Redesigning a minibinder against a Bacillus DUF4937 protein

The target was a DUF4937 domain-containing protein from Bacillus.

Target sequence: MLIKKIVCETDVANAEVFAQAQSRWGALSRVNGFVKQAGGWRKNADGLFIAEIISVWENRQAYDHFMENEHDRIYEENEQKAAILSIEVMLYEEDEPFIHGLLHHPDIRYEPDWTVVRT

Starting binder: MRLRIILSINGKTVEIEARDPEEFKRKIKEQAEEHGISEEELLYYVGNVAPSDFKELIRELGLQ

Computed backbone of the complex, before any changes:
């Protein structure tokens, strides 16, 4: 399966705006080849909030199709332009038995509103 | 804003970190050479991963 991991550093002033935008990804549940998304906050340094988001796709082709045809529309509608200090994006393959651990990491305080499951 | 992209391509890890378009262009060239892949192939992967804010940067660089 294909894994996309996003790590964002925000400051306290922008963390709530970020979280609100990140909660608006519900349209993913109907995207062909999407499997699941979850995310939350990692313990952070004073004045910084670190968001981690994992999305799972059946394969690279489904992910590429989504990014080419659907992503930007959803992103724009979510108003996810909160000022962020840094962003790290990782894209890699992972076997199904290891997916659970990626979505249930002990260092993450998960936000229920950021969770999206395939319908 | 700082951008960092980490991709696994054919079992190799490619990492690009940049704060402006000139640094991004230079890093693309360096990483393509280091990992033995074409700049065009690398730009395709990066263009499909980058956040929307950086898609405009990639587009301005003449990257597809």
């Amino acid at each position: 399966m294909l894994i996309k991991k996003i790590v964002c550093e925000t400051d306290v002033a922008n963390a709530e705006v970020f979280a609100q935008a990140q909660s608006r990804w519900g349209a993913l549940s109907r995207v062909n080849g999407f499997v699941k998304q979850a995310g939350g906050w990692r313990k952070n340094a004073d004045g910084l909030f670190i968001a981690e988001i994992i999305s799972v796709w059946e394969n690279r082709q489904a992910y590429d199709h989504f990014m080419e045809n659907e992503h930007d529309r959803i992103y724009e509608e979510n108003e996810q332009k909160a000022a962020i200090l840094s962003i790290e994006v990782m894209l890699y393959e992972e076997d199904e038995p290891f997916i659970h651990g990626l979505l249930h990491h002990p260092d993450i305080r998960y936000e229920p509103d950021w969770t999206v499951v395939r319908t | 804003m700082r951008l960092r992209i980490i991709l696994s391509i054919n079992g190799k890890t490619v990492e690009i970190e940049a704060r402006d378009p000139e640094e991004f262009k230079r890093k693309i060239k360096e990483q393509a050479e280091e990992h033995g892949i074409s700049e065009e192939e690398l730009l395709y992967y990066v263009g499909n991963v980058a956040p929307s804010d950086f898609k405009e940067l990639i587009r301005e660089l003449g990257l597809q």

Every structure and binding effect described here was predicted by computation, not measured.

The first mutant was S8P/V49A. Ser8, on the binder's first strand, made a backbone hydrogen bond with target Leu91, while Val49, on its second helix, rested against target Val89 and Leu91. Predicted binding grew stronger, making this the running best. Pro8 and Ala49 both packed against Leu91, and binder Met1 reached target Ile87. Proline cannot donate a backbone hydrogen bond, so better packing may have compensated, though neither change was tested alone.

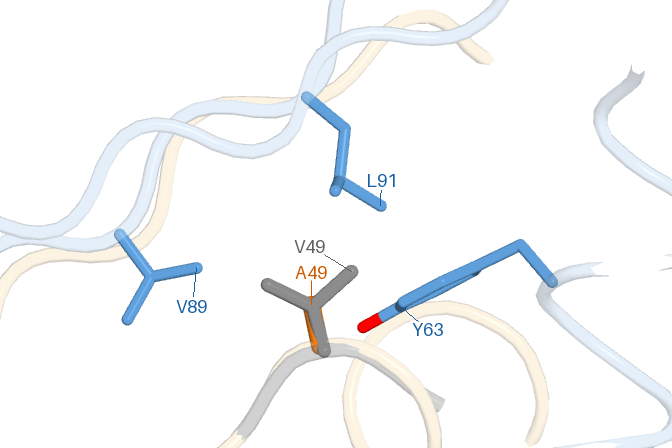
V49A, with the old side chain in gray, the new one in orange and target Tyr63, Val89 and Leu91 in blue. Here and below, any dashes link polar atoms that lie close in one sampled model; the text follows the consensus of the predictions, so the two can differ.

I5V/K27W changed the binder's Ile5, which grazed target Val89, and Lys27, a first-helix residue with no steady target contact. Modelled binding was weaker than that of the running best. Val5 still grazed Val89, Trp27 found no partner, and binder Ser52 lost a hydrogen bond to target Asp72. The changed residues' own contacts did not explain the loss.

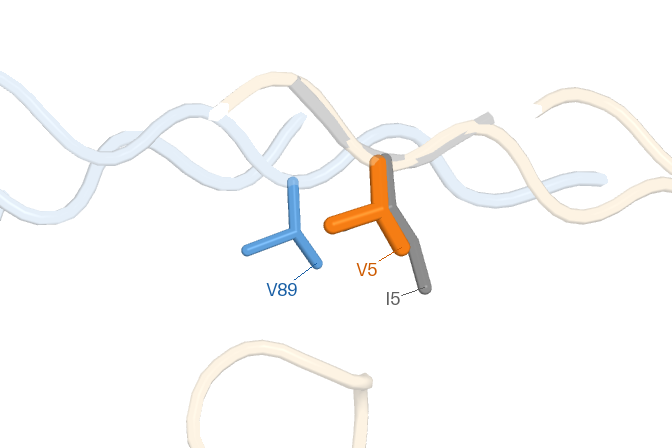
I5V beside target Val89.

I5Y/D53E enlarged that strand residue and lengthened Asp53, which brushed target Tyr75 from the binder's third helix. The mutant was predicted to lose affinity. Tyr5 packed against target Val89, while Glu53 made only glancing contacts. Elsewhere some contacts formed, but others with target Ile87, Glu88 and Glu68 disappeared, suggesting that the binder had shifted in its seat.

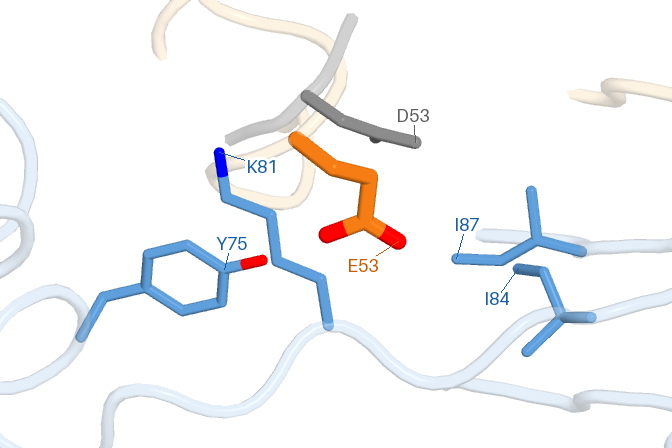
D53E near target Tyr75, Lys81, Ile84 and Ile87.

K55R replaced a third-helix lysine that formed a salt bridge with target Asp72. The computed result was about level with the running best, so the change was set aside. Arg55 kept the bridge and added a hydrogen bond to the backbone of target Met67, perhaps offset by the loss of binder Ser52's bond to Asp72.

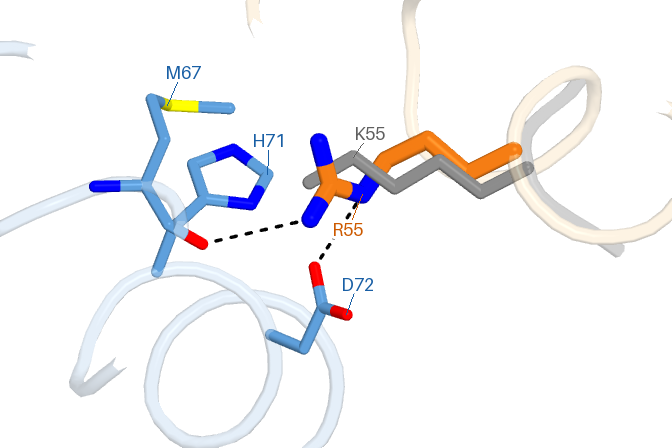
K55R with target Met67, His71 and Asp72.

N48L/K55R paired that arginine with a change at binder Asn48, which hydrogen-bonded to target Tyr63 and Asp64 and touched Met67. Predicted binding strengthened, and both changes were kept. Leu48 retained the backbone bond to Tyr63 and lay against Asp64, while Arg55 engaged Met67 and Asp72. Binder Pro8 gained a backbone bond to target Arg60, and binder Arg59 a salt bridge to Asp72. Since K55R alone had been neutral, leucine probably made the difference, by itself or together with arginine.

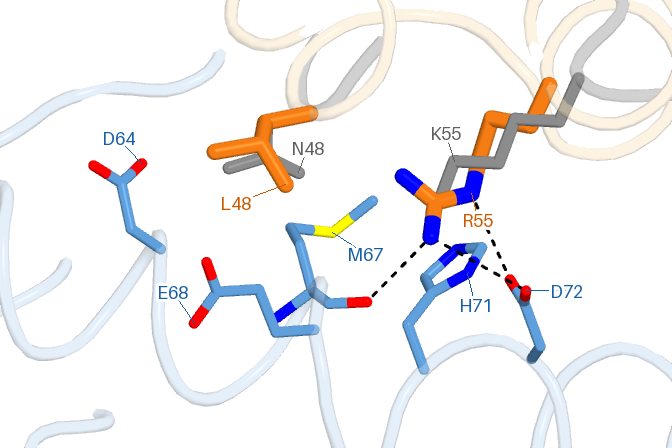
N48L/K55R with target Asp64, Met67, Glu68 and Asp72.

L48K/A49V put a charge on the position facing target Asp64 and enlarged the alanine touching target Leu91. Modelled binding was far weaker than that of the running best. Lys48 formed a salt bridge with target Glu68, but binder Leu7 and Pro8 lost contact with target Leu91 and Arg60, respectively. The new bridge apparently could not make up for loosening that end of the strand.

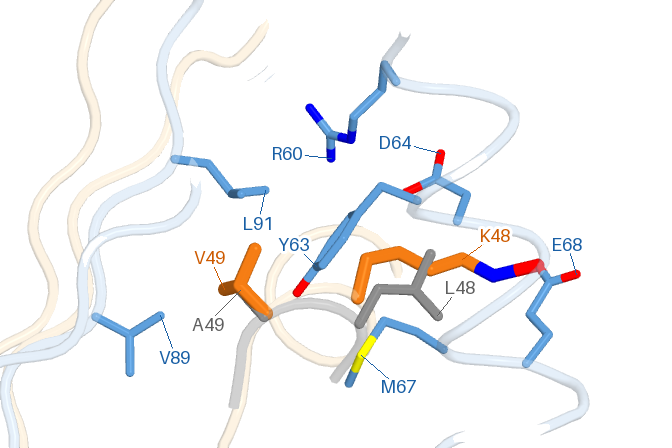
L48K/A49V with target Arg60, Asp64, Glu68 and Leu91.

R19E/S52Y changed the binder's Arg19, in a loop without steady target contact, and Ser52, which touched target Tyr75. The mutant was predicted to gain affinity and became the running best. Tyr52 spread across target Asp72, Tyr75 and Glu76, hydrogen-bonding to the last, while Glu19 stayed unengaged. Tyrosine seemed the likelier contributor, since its ring can cover a helix surface while its hydroxyl reaches a carboxylate.

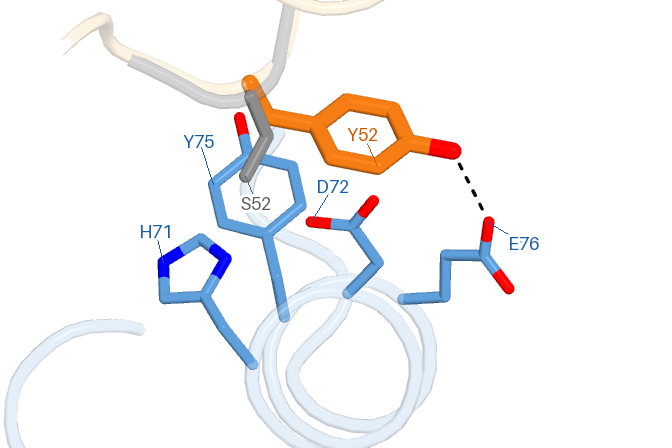
S52Y with target Asp72, Tyr75 and Glu76.

I6V shortened a binder strand residue that touched target Glu88 and Met90 and paired with the backbone of Val89 and Leu91. The prediction showed rough parity with the running best, and Ile6 stayed. Val6 lost the Glu88 contact but kept the rest, suggesting that the extra methyl group mattered little.

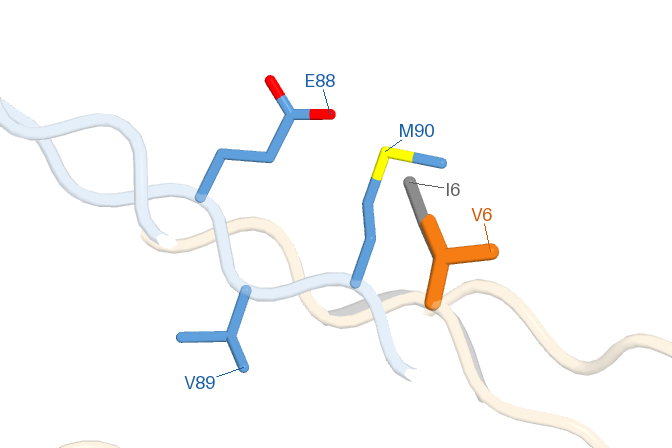
I6V with target Glu88, Val89 and Met90.

Y52S/R55K reverted two binder residues that together held target Met67, Asp72, Tyr75 and Glu76. Computed binding strength fell sharply. Ser52 touched only Tyr75, Lys55 kept only the Asp72 bridge, and binder Arg59 lost its own bridge to Asp72. Thinner coverage of this helical face was the likely cause.

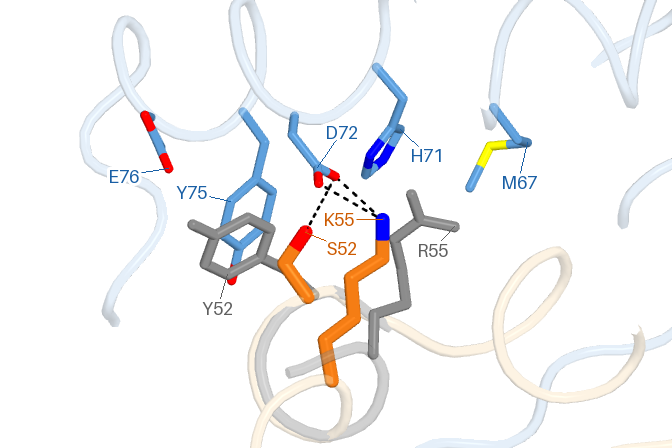
Y52S/R55K with target Met67, Asp72, Tyr75 and Glu76.

L3Y/R4K altered the binder's first strand, where Leu3 grazed target Ile87 and Arg4 formed a salt bridge with target Glu88. Predicted binding was weaker than that of the running best. Tyr3 packed against Ile87, and Lys4 kept the backbone pairing but lost the bridge. Lysine's shorter reach may have been responsible, though the tyrosine could also have contributed.

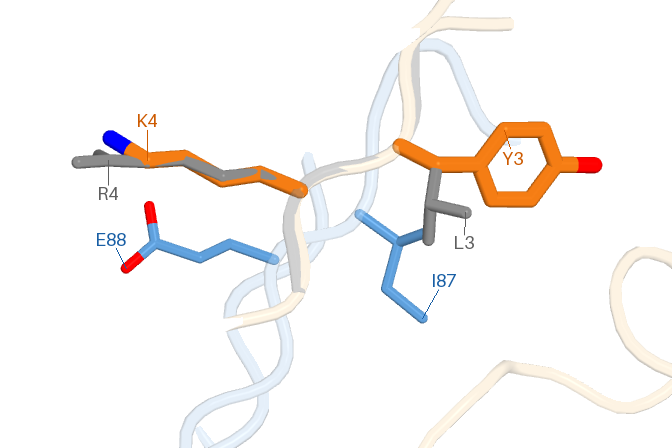
L3Y/R4K with target Ile87 and Glu88.

D53E was then tried alone, at a binder position that by now had no steady target contact. It was predicted to gain affinity and was carried forward. Glu53 hydrogen-bonded to target Tyr75, probably thanks to its extra methylene, and binder Arg2 and Leu48 gained contacts with target Glu9 and Glu68, respectively. The earlier loss with I5Y/D53E may therefore have reflected Tyr5 or the different surrounding residues.

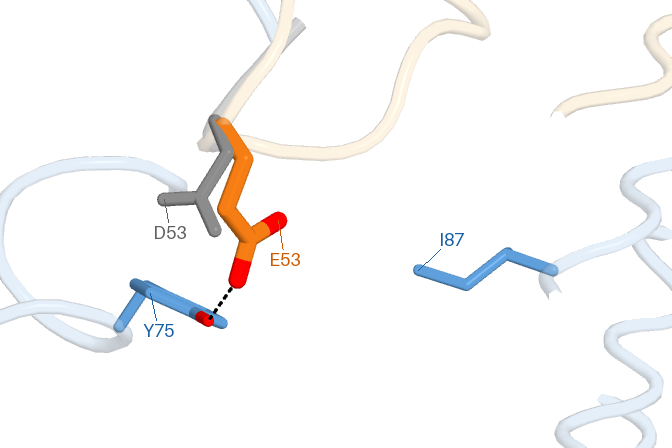
D53E with target Tyr75 and Ile87.

R4V/I6V changed two binder strand residues that both touched target Glu88. The computed result was a large loss relative to the running best. Both valines preserved the backbone pairing, but the salt bridges to target Glu88 and Glu9 vanished. Because I6V alone had made little difference earlier, removing Arg4 was the more likely cause.

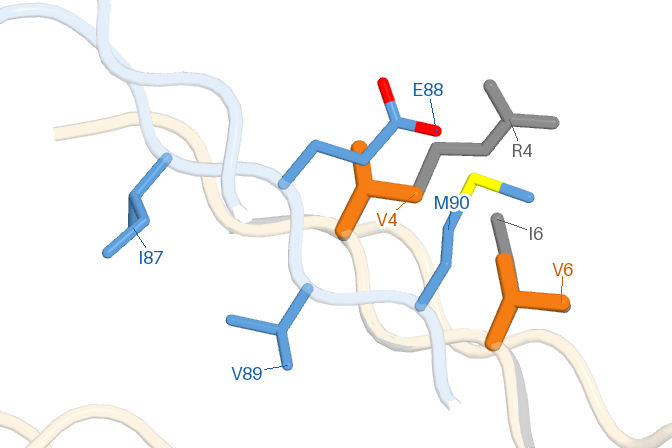
R4V/I6V with target Ile87, Glu88, Val89 and Met90.

A50V enlarged a binder loop residue with no steady target contact. Predicted binding weakened. Val50 made no lasting contact either, but binder Ala49 came away from target Leu91 as binder Ile5 settled against target Val89. The added bulk may have acted indirectly, by moving its neighbors.

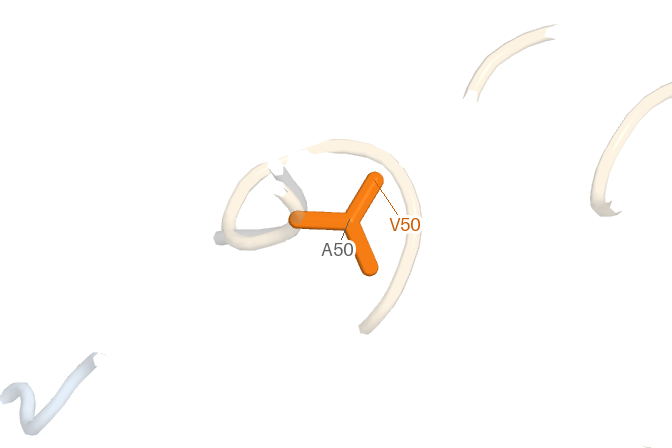
A50V, with no target residue close enough to be drawn.

E34K/Y52S reversed the charge of binder Glu34, a first-helix residue without a target partner, and removed the ring covering target Asp72, Tyr75 and Glu76. Modelled binding fell below that of the running best. Lys34 stayed unengaged and Ser52 reached only Tyr75, which pointed to the missing tyrosine.

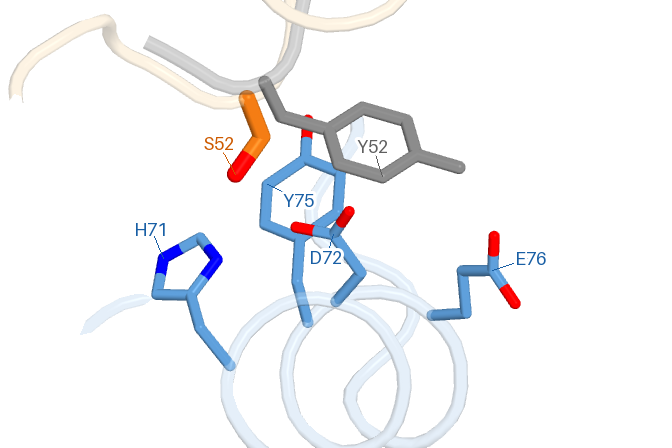
Y52S with target His71, Asp72, Tyr75 and Glu76.

N10R/E56K added positive charge in a binder loop and the third helix, where neither original residue steadily touched the target. The mutant was expected to keep about the same affinity and was not adopted. Neither new side chain found a partner, and losing contacts elsewhere with target Glu9 and Glu68 apparently cost little.

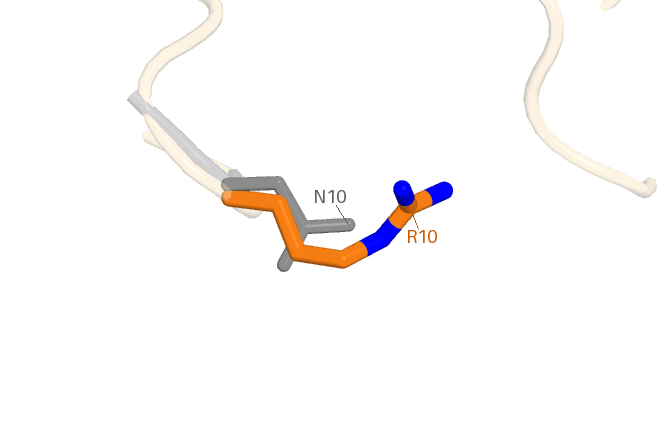
N10R, with no target residue close enough to be drawn.

I5V/Y52S trimmed the binder residue grazing target Val89 and the one spanning target Asp72, Tyr75 and Glu76. The prediction was a large loss against the running best. Val5 still only grazed Val89, Ser52 retained just Tyr75, and binder Leu48 and Arg55 lost packing against target Glu68 and Asp72, respectively. Both changes had appeared in other weakened mutants, so both may have contributed.

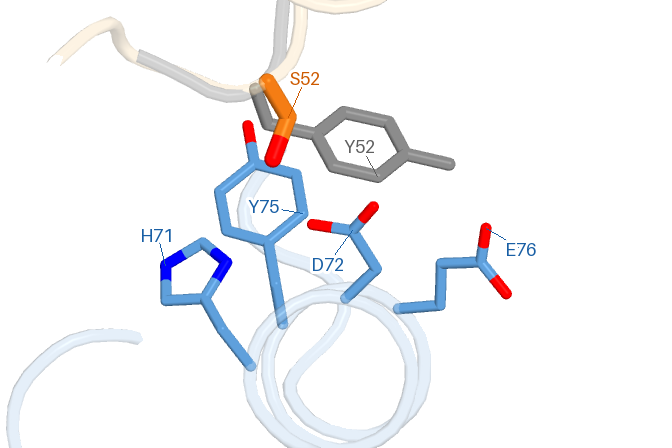
Y52S beside target Asp72, Tyr75 and Glu76.

The best design overall carried S8P/R19E/N48L/V49A/S52Y/D53E/K55R. It was predicted to bind far better than the start, with a confidently modelled interface.

Final binder: MRLRIILPINGKTVEIEAEDPEEFKRKIKEQAEEHGISEEELLYYVGLAAPYEFRELIRELGLQ

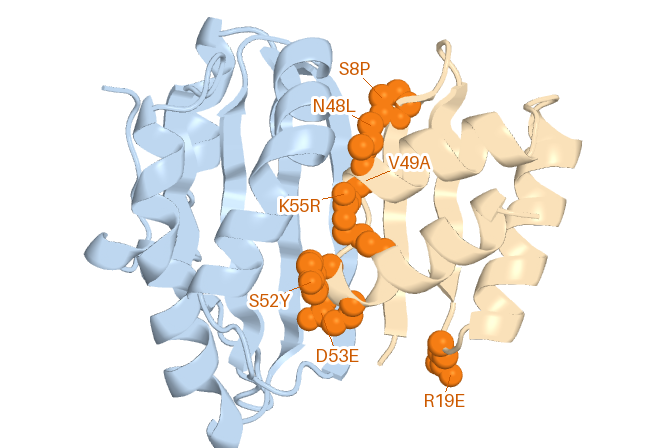
The final complex, with the target in pale blue, the binder in pale orange and side chains that differ from the start as orange spheres.

The predictions favored a binder that held two surfaces of this target. Along the target's strand from Leu85 to Leu91, binder positions 2, 4 and 6 supplied backbone pairing. Arginine was preferred at 4, opposite target Glu88, and either isoleucine or valine served at 6. Binder Leu7, Pro8 and Ala49 provided nonpolar packing around target Leu91, as Met1 and Pro51 did around target Ile87.

On the target's helical face, the favored binder had leucine at 48, a large aromatic with a hydroxyl at 52, a glutamate long enough to reach target Tyr75 at 53, and an arginine at 55 linking target Met67 and Asp72. The predictions argued against shrinking Tyr52 to serine, replacing Arg4, enlarging Ala50 or combining Lys48 with Val49. Every mutant that altered Ile5 also fared worse, though always alongside another change, and extra positive charge without a target partner brought no predicted benefit.